Substitutions in a minibinder against an aminoglycoside phosphotransferase family protein

The target is an aminoglycoside phosphotransferase family protein from Actinomycetes.

Target sequence: MERVGDTVRRPLYPWSPSVHDLLLHLERIGFPYSPRFLGLDDEGREVLTYLEGESGGTGWTKVAGEAGLRAMARLLRDFHDAVRDHRPATAWAAHDGTFGAGEFLAHGDFGPWNLVWRGTTPIGILDWDYVWPAPPLHDVAYALEYVAPFRDDDFARDSLHHREPPDRRRRLEIFAEAYGLSSTAGLADEVIAAQELVLRRVERLAAAGHQPHVTWQQTGVLARSAAHLAWSRSHRALFA

Starting binder sequence: MIEIKRNILKIKFGGKDYVIYIKKIFNFNEEDLKIIIEILKEVLKDKELTDKEYKYIKSVIYYIEILAEWKRRLKKR

Structure prediction before any mutation:
Amino acid sequence: MERVGDTVRRPLYPWSPSVHDLLLHLERIGFPYSPRFLGLDDEGREVLTYLEGESGGTGWTKVAGEAGLRAMARLLRDFHDAVRDHRPATAWAAHDGTFGAGEFLAHGDFGPWNLVWRGTTPIGILDWDYVWPAPPLHDVAYALEYVAPFRDDDFARDSLHHREPPDRRRRLEIFAEAYGLSSTAGLADEVIAAQELVLRRVERLAAAGHQPHVTWQQTGVLARSAAHLAWSRSHRALFA
Amino acid sequence: MIEIKRNILKIKFGGKDYVIYIKKIFNFNEEDLKIIIEILKEVLKDKELTDKEYKYIKSVIYYIEILAEWKRRLKKR
């Protein structure tokens, strides 16, 4: 990725036209929190608008408190409302693009590190490479793995900036309410299901030779993901 | 003659002027996309292309080939 003035330049991938079609849809309907697709440059790279703000690792500090957590969930609902009826017949990263029952396009990597922040207000969504037709709660479940979080207390403190052990049930309730769910019933199982689905998708991407997933398979990143899944399966009571 | 901008590729080829708006190629059906691909492949044989022009046109062909496959799958549904 290279920033050039008010734009970002990235290489093309086989799913890039599908992503660009989605970004054009979001622009057309006035959804304000996505980059805009501007075309290709003279080196054949995609050109997107640059979204000014804090992004990447600083996003973890934004969601440790309840204000940012709530704002992230509201943004996700706004995105899903904007995308729910956009159902193109296109392939995505490691997915043929077929919509199952109740499925709509998920962002596929909706975590606090992929948001652009101003204070605790998210104002942009980045990294659209993992969009795909997914179960209706997939993005919610994916986000909750990281923001509830589905990690032990030491990790939450040391890596996710929770000064005290997080109240995981309360954090599920905050996120669910802000997103617009009537209850948290079944959400922990949705998170486990999302972890399983993501692990299988990463395995397919690695098997197809895609980076960084080949490197992840070779260096034990997938083993860590499997350990997180096992942790979630054995700690459901924390989220009830 | 070739003029390249973010959203626009202009080509004078075979006595005709072609203007391709990258953001509007999603409006073309599969058959038209294949014609565009064929024209661009003939342009790649032009000995007067710079390295940047050649690389850009190859990338546009790649992009359009993906979109044509998308359109083909849409017809099957």

All structures and binding outcomes here are predictions from modeled target-binder complexes, not measurements.

Trial 1 makes the substitution K52I in helix 3 of the starting binder, the first parent sequence. It would seem that K52I leaves predicted affinity lower. The lysine only grazes target D42, whereas isoleucine rests against it. Closer contact probably cannot repay the loss of a positive charge beside an aspartate. K52 stays.

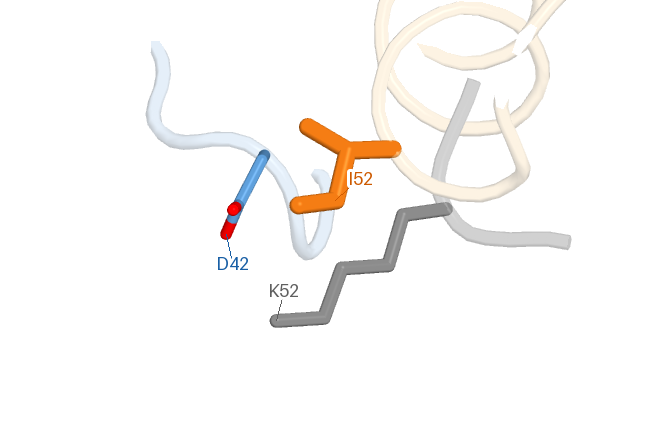
Binder K52I beside target D42, with the old side chain gray, the new one orange and the target residue blue. The close-ups each come from a single predicted structure, whose polar contacts are dashed; the text counts only contacts that most of the models share.

Trial 2 tests K23R, in binder helix 1, on the target: a predicted improvement. Both side chains lie against target L24, F37 and L38, but arginine adds a salt bridge to target E27 and a hydrogen bond to the backbone of target F37. Its longer reach and branched, charged tip likely let it serve both partners. R23 enters the parent sequence.

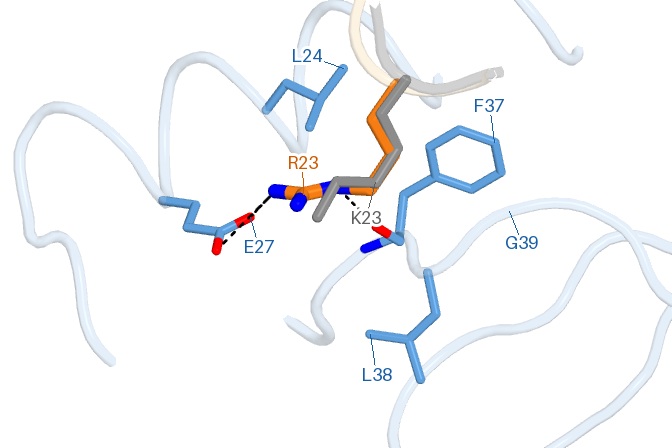
Binder K23R with target L24, E27, F37 and L38.

In trial 3, the binder bearing I22V in helix 1 is predicted to engage the target far less tightly than the parent sequence does. Isoleucine touches target F37 and L40, while valine reaches only L40, and binder F26 also loses contact with target H20. The missing methyl group appears to loosen a closely fitted hydrophobic patch. I22 stays.

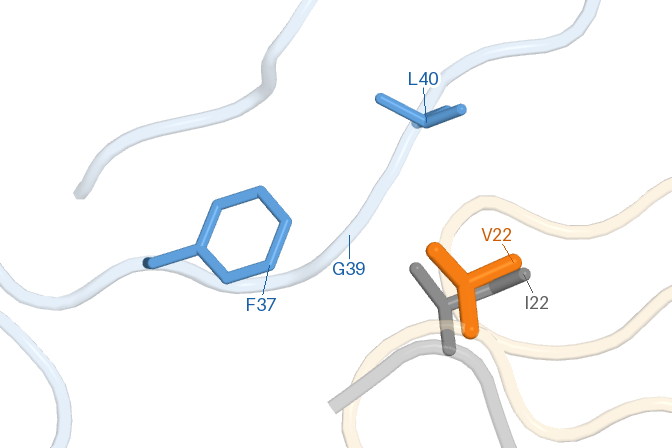
Binder I22V with target F37, G39 and L40.

Trial 4 pairs K5Y in strand 1 with R23K. What the pair does, basically, is reduce predicted binding. Binder K5 brushes target L40, and tyrosine finds no lasting partner. Lysine at 23 gives up the salt bridge to target E27 and the hydrogen bond to target F37. Elsewhere, binder R6 gains target G39 and binder F26 loses target H20. Reversing trial 2 could explain the decline, so the effect of K5Y is unresolved. Neither is kept.

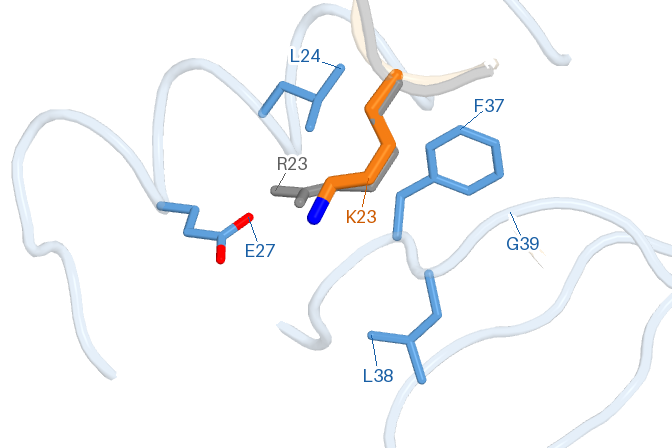
Binder R23K with target L24, E27, F37 and L38.

Trial 5 makes Y63D in helix 3, and the variant is predicted to associate far less readily than the parent sequence. Tyrosine sits against target L12, P17, H20 and L40 and hydrogen bonds to H20. With aspartate, the binder cannot be placed reliably. A short, charged side chain is presumably ill suited to this largely nonpolar site. Y63 stays.

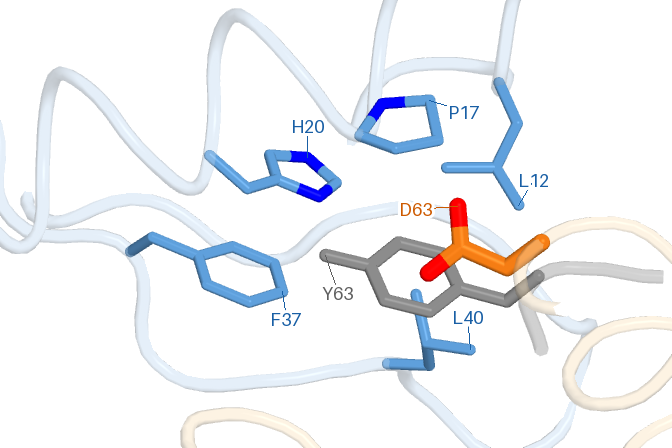
Binder Y63D with target L12, P17, H20 and L40.

In trial 6, it would seem that Y63W leaves computed affinity lower. Tryptophan keeps target L12, P17 and H20, hydrogen bond included, but trades target L40 for F37. Binder K55 picks up target E43, while binder L67 loses target P17. The larger ring may disturb how helix 3 sits. The substitution is dropped.

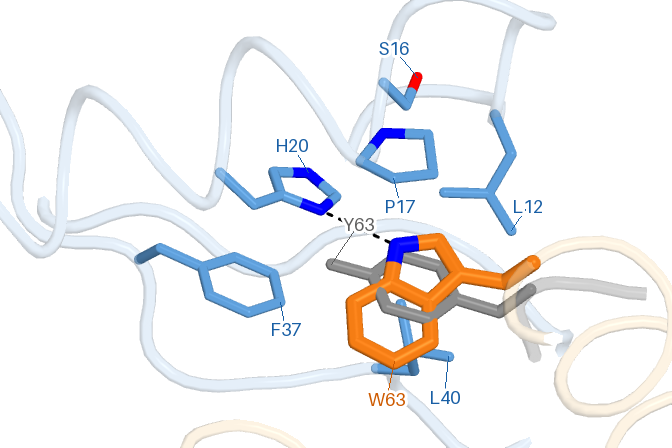
Binder Y63W with target L12, P17, H20, F37 and L40.

Trial 7 tests the loop substitution N7L on the target: a predicted wash. Asparagine skims target L38. Leucine takes over the backbone hydrogen bond to target L40 from binder R6, which leaves target R9 and V47 and forms a salt bridge with target E27. Binder I8 gains target F37 and L40. The loop seems to rearrange, with gains and losses canceling. N7 stays.

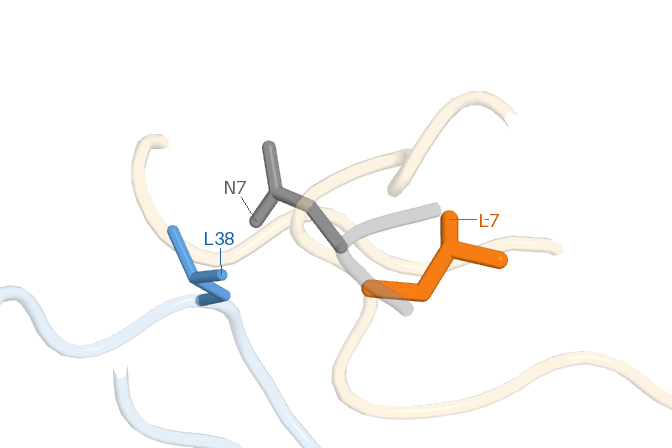
Binder N7L beside target L38.

In trial 8, the binder bearing R6I in the same loop is predicted to engage the target more tightly than the parent sequence does. Arginine holds a positive charge near target R9. Isoleucine removes it, keeps the contacts with target L38 and V47, and preserves the backbone hydrogen bond to target L40. Both it and binder I22 now touch target G39. Less repulsion and snugger packing probably both help. I6 is carried forward.

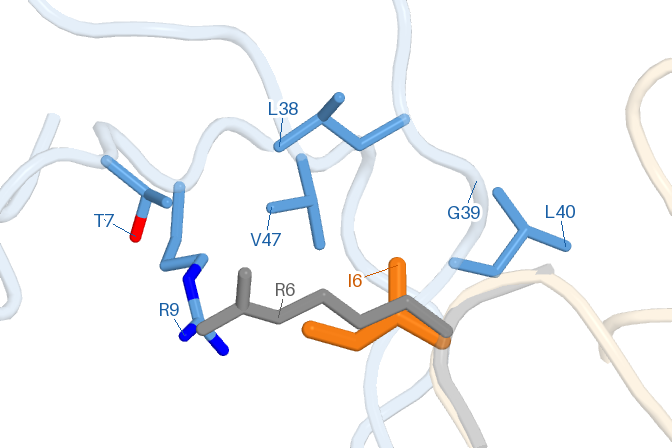
Binder R6I with target R9, L38, G39, L40 and V47.

What I6V does in trial 9, basically, is leave predicted binding as it was. Like isoleucine, valine meets target L38, G39 and V47 and keeps the backbone hydrogen bond to target L40. The smaller branched side chain appears sufficient here, unlike at binder position 22. The parent sequence retains I6.

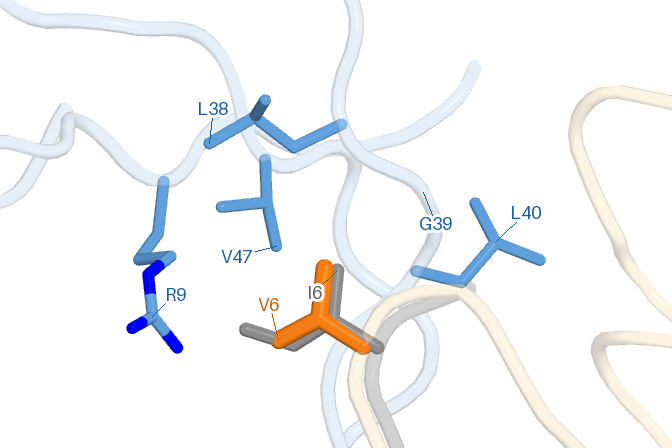
Binder I6V with target L38, G39, L40 and V47.

Trial 10 makes Y63N, and the variant is expected to associate far less readily than the parent sequence. No dependable arrangement emerges to replace tyrosine's contacts with target L12, P17, H20 and L40. Since asparagine is neutral, losing the ring likely explains both this result and Y63D better than charge does. Y63 stays.

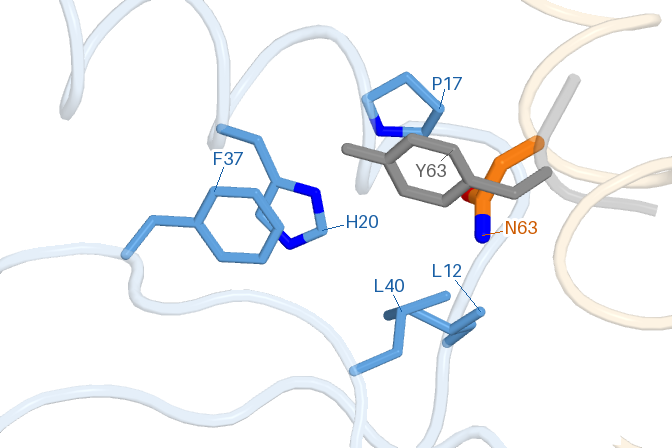
Binder Y63N with target L12, P17, H20 and L40.

In trial 11, it would seem that Y63F leaves modeled affinity lower. Phenylalanine still meets target L12, P17 and L40 but loses both the packing and the hydrogen bond with target H20. This suggests that the ring provides much of the fit and the hydroxyl adds to it. Tyrosine is retained.

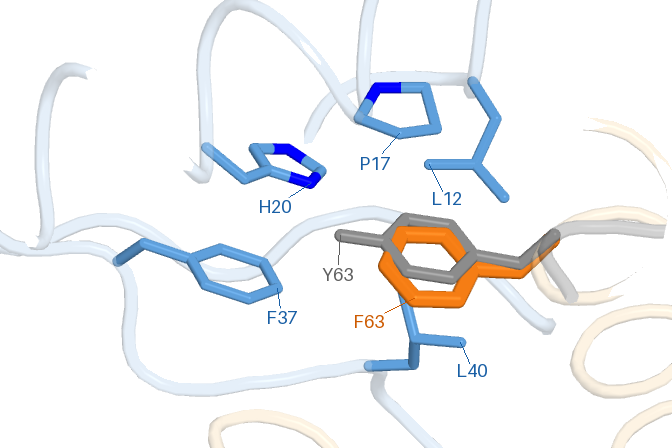
Binder Y63F with target L12, P17, H20 and L40.

Trial 12 tests N7Q on the target: a predicted impairment. Asparagine and the longer glutamine both make only glancing contact with target L38, so the contacts do not explain the result. N7 stays.

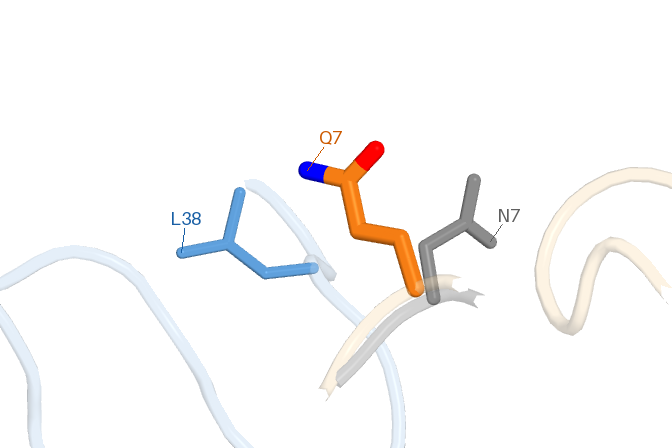
Binder N7Q beside target L38.

In trial 13, the binder bearing R23F is predicted to engage the target far less tightly than the parent sequence does. Phenylalanine still covers target L24, F37 and L38, but cannot form the salt bridge to target E27 or the hydrogen bond to target F37. Binder I22 also loses target G39. Hydrophobic bulk apparently cannot replace those polar links. R23 stays.

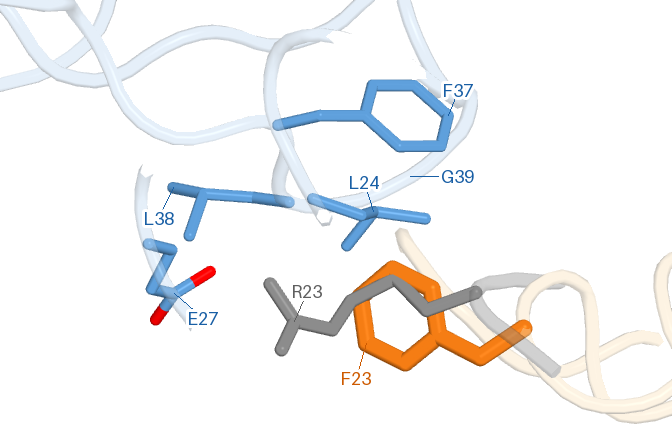
Binder R23F with target L24, E27, F37 and L38.

Trial 14 makes Y62W in helix 3. What it does, basically, is boost predicted binding. Tyrosine hardly reaches target Y13 and P14, whereas tryptophan settles against both and against target L12. The broader ring probably covers more of this target loop. W62 joins the parent sequence.

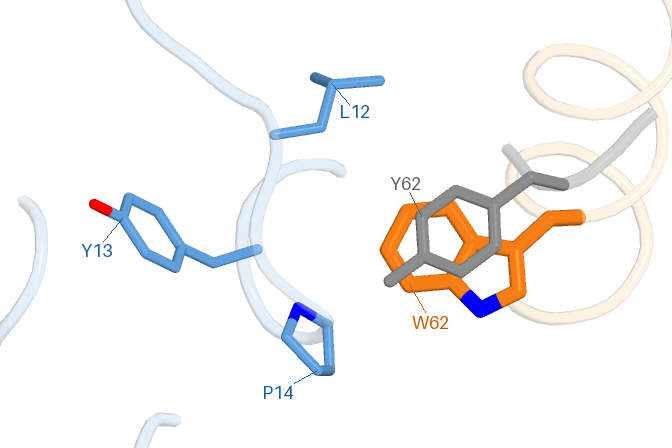
Binder Y62W with target L12, Y13 and P14.

Trial 15 combines V60L and W70M in helix 3, and the variant is predicted to associate more readily than the parent sequence. Position 60 only brushes target L40 with either side chain. At 70, tryptophan touches target P17, S18 and T90, while methionine touches target D21 and T90. Binder F26 gains target F37, binder R73 gains target A89, binder Y56 trades target D41 for G44, and binder L67 loses target P17. The helix may settle into a better fit, but neither substitution can be credited alone. Both are carried forward.

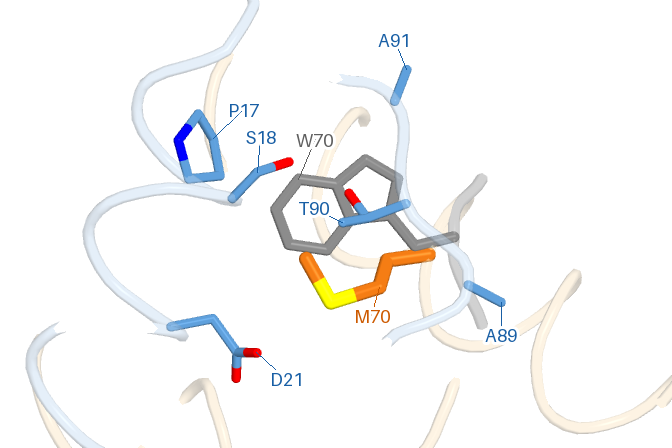
Binder W70M with target P17, S18, D21 and T90.

In trial 16, it would seem that E38D leaves predicted affinity where it was. Neither side chain at this helix 2 position makes sustained contact with the target, and the charge is unchanged, which probably explains the indifference. Binder E38 stays.

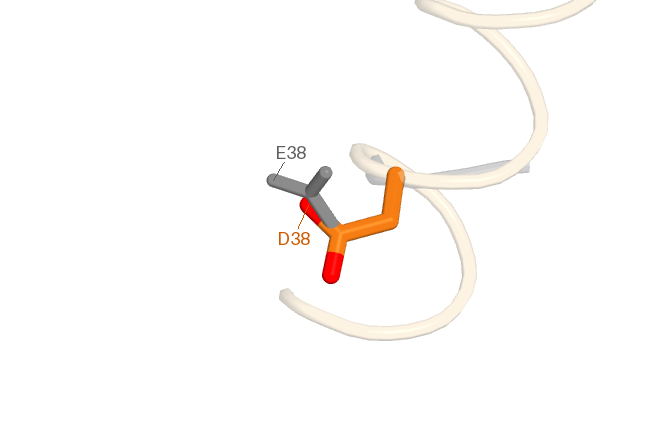
Binder E38D, with no target residue near enough to draw.

Trial 17 tests I4V in strand 1 together with F26Y in helix 1: a predicted impairment. Valine keeps isoleucine's contact with target D42. Phenylalanine lies against target P17, H20, D21, L24 and F37, while tyrosine packs against only D21 and L24 and hydrogen bonds to the P17 backbone. The contacts point toward position 26, though this trial cannot separate the substitutions. Neither is kept.

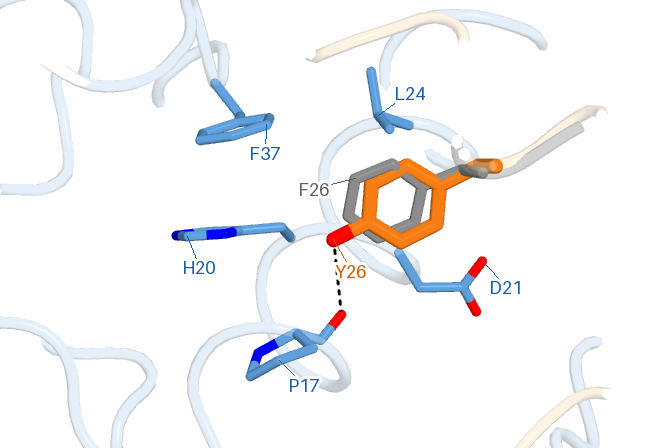
Binder F26Y from the paired substitution, with target P17, H20, D21, L24 and F37.

In trial 18, the binder bearing F26Y alone is predicted to engage the target less tightly than the parent sequence does. Tyrosine again exchanges packing against target P17, H20 and F37 for a hydrogen bond to the P17 backbone. Binder R73 also gains a hydrogen bond to the backbone of target A89. F26Y thus suffices for a decline, perhaps because accommodating the hydroxyl shifts the ring. F26 stays.

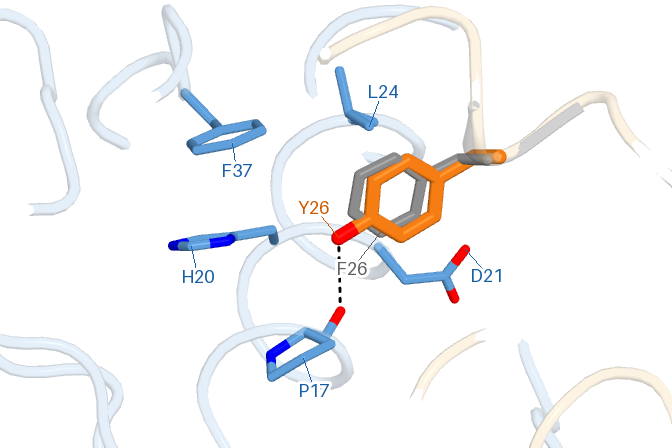
Binder F26Y alone, with target P17, H20, D21, L24 and F37.

The best design overall comes from trial 15 and carries R6I, K23R, V60L, Y62W and W70M. It is predicted to bind far better than the starting design, and its interface is modeled with confidence.

Final binder sequence: MIEIKINILKIKFGGKDYVIYIRKIFNFNEEDLKIIIEILKEVLKDKELTDKEYKYIKSLIWYIEILAEMKRRLKKR

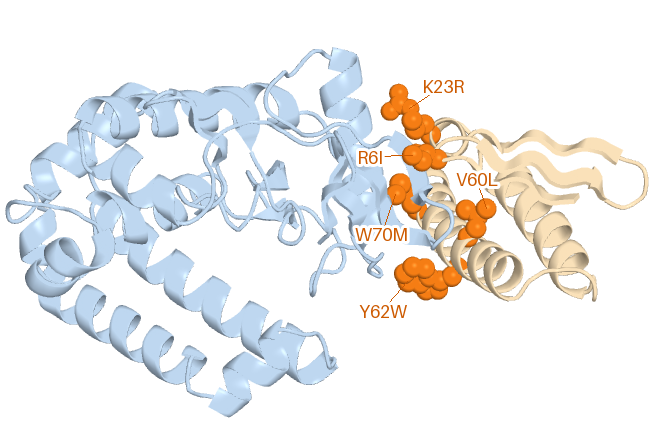
The whole final complex, with the target pale blue, the binder pale orange and the side chains that differ from the start as orange spheres.

Around target residues 37 to 40, the predictions favor a binder with isoleucine or valine at 6, isoleucine at 22, and arginine at 23 to reach both target E27 and the F37 backbone. Across target residues 12 to 24, they favor a particular ring at each binder position: phenylalanine at 26, tryptophan at 62, and tyrosine at 63, hydrogen bonded to target H20. Binder L60 and M70 are favored as a pair, and lysine is preferred at 52, where it forms a salt bridge with target D42 in the final model. Binder I4, Y56, I66, R73, L74 and R77 complete the interface, though none is tested alone.

The predictions argue against a positive charge beside target R9, a shorter side chain at binder 22, and hydrophobic replacements for binder R23 or K52. They also disfavor glutamine at binder 7, an added hydroxyl at binder 26 and, strongly, a small polar residue in place of binder Y63.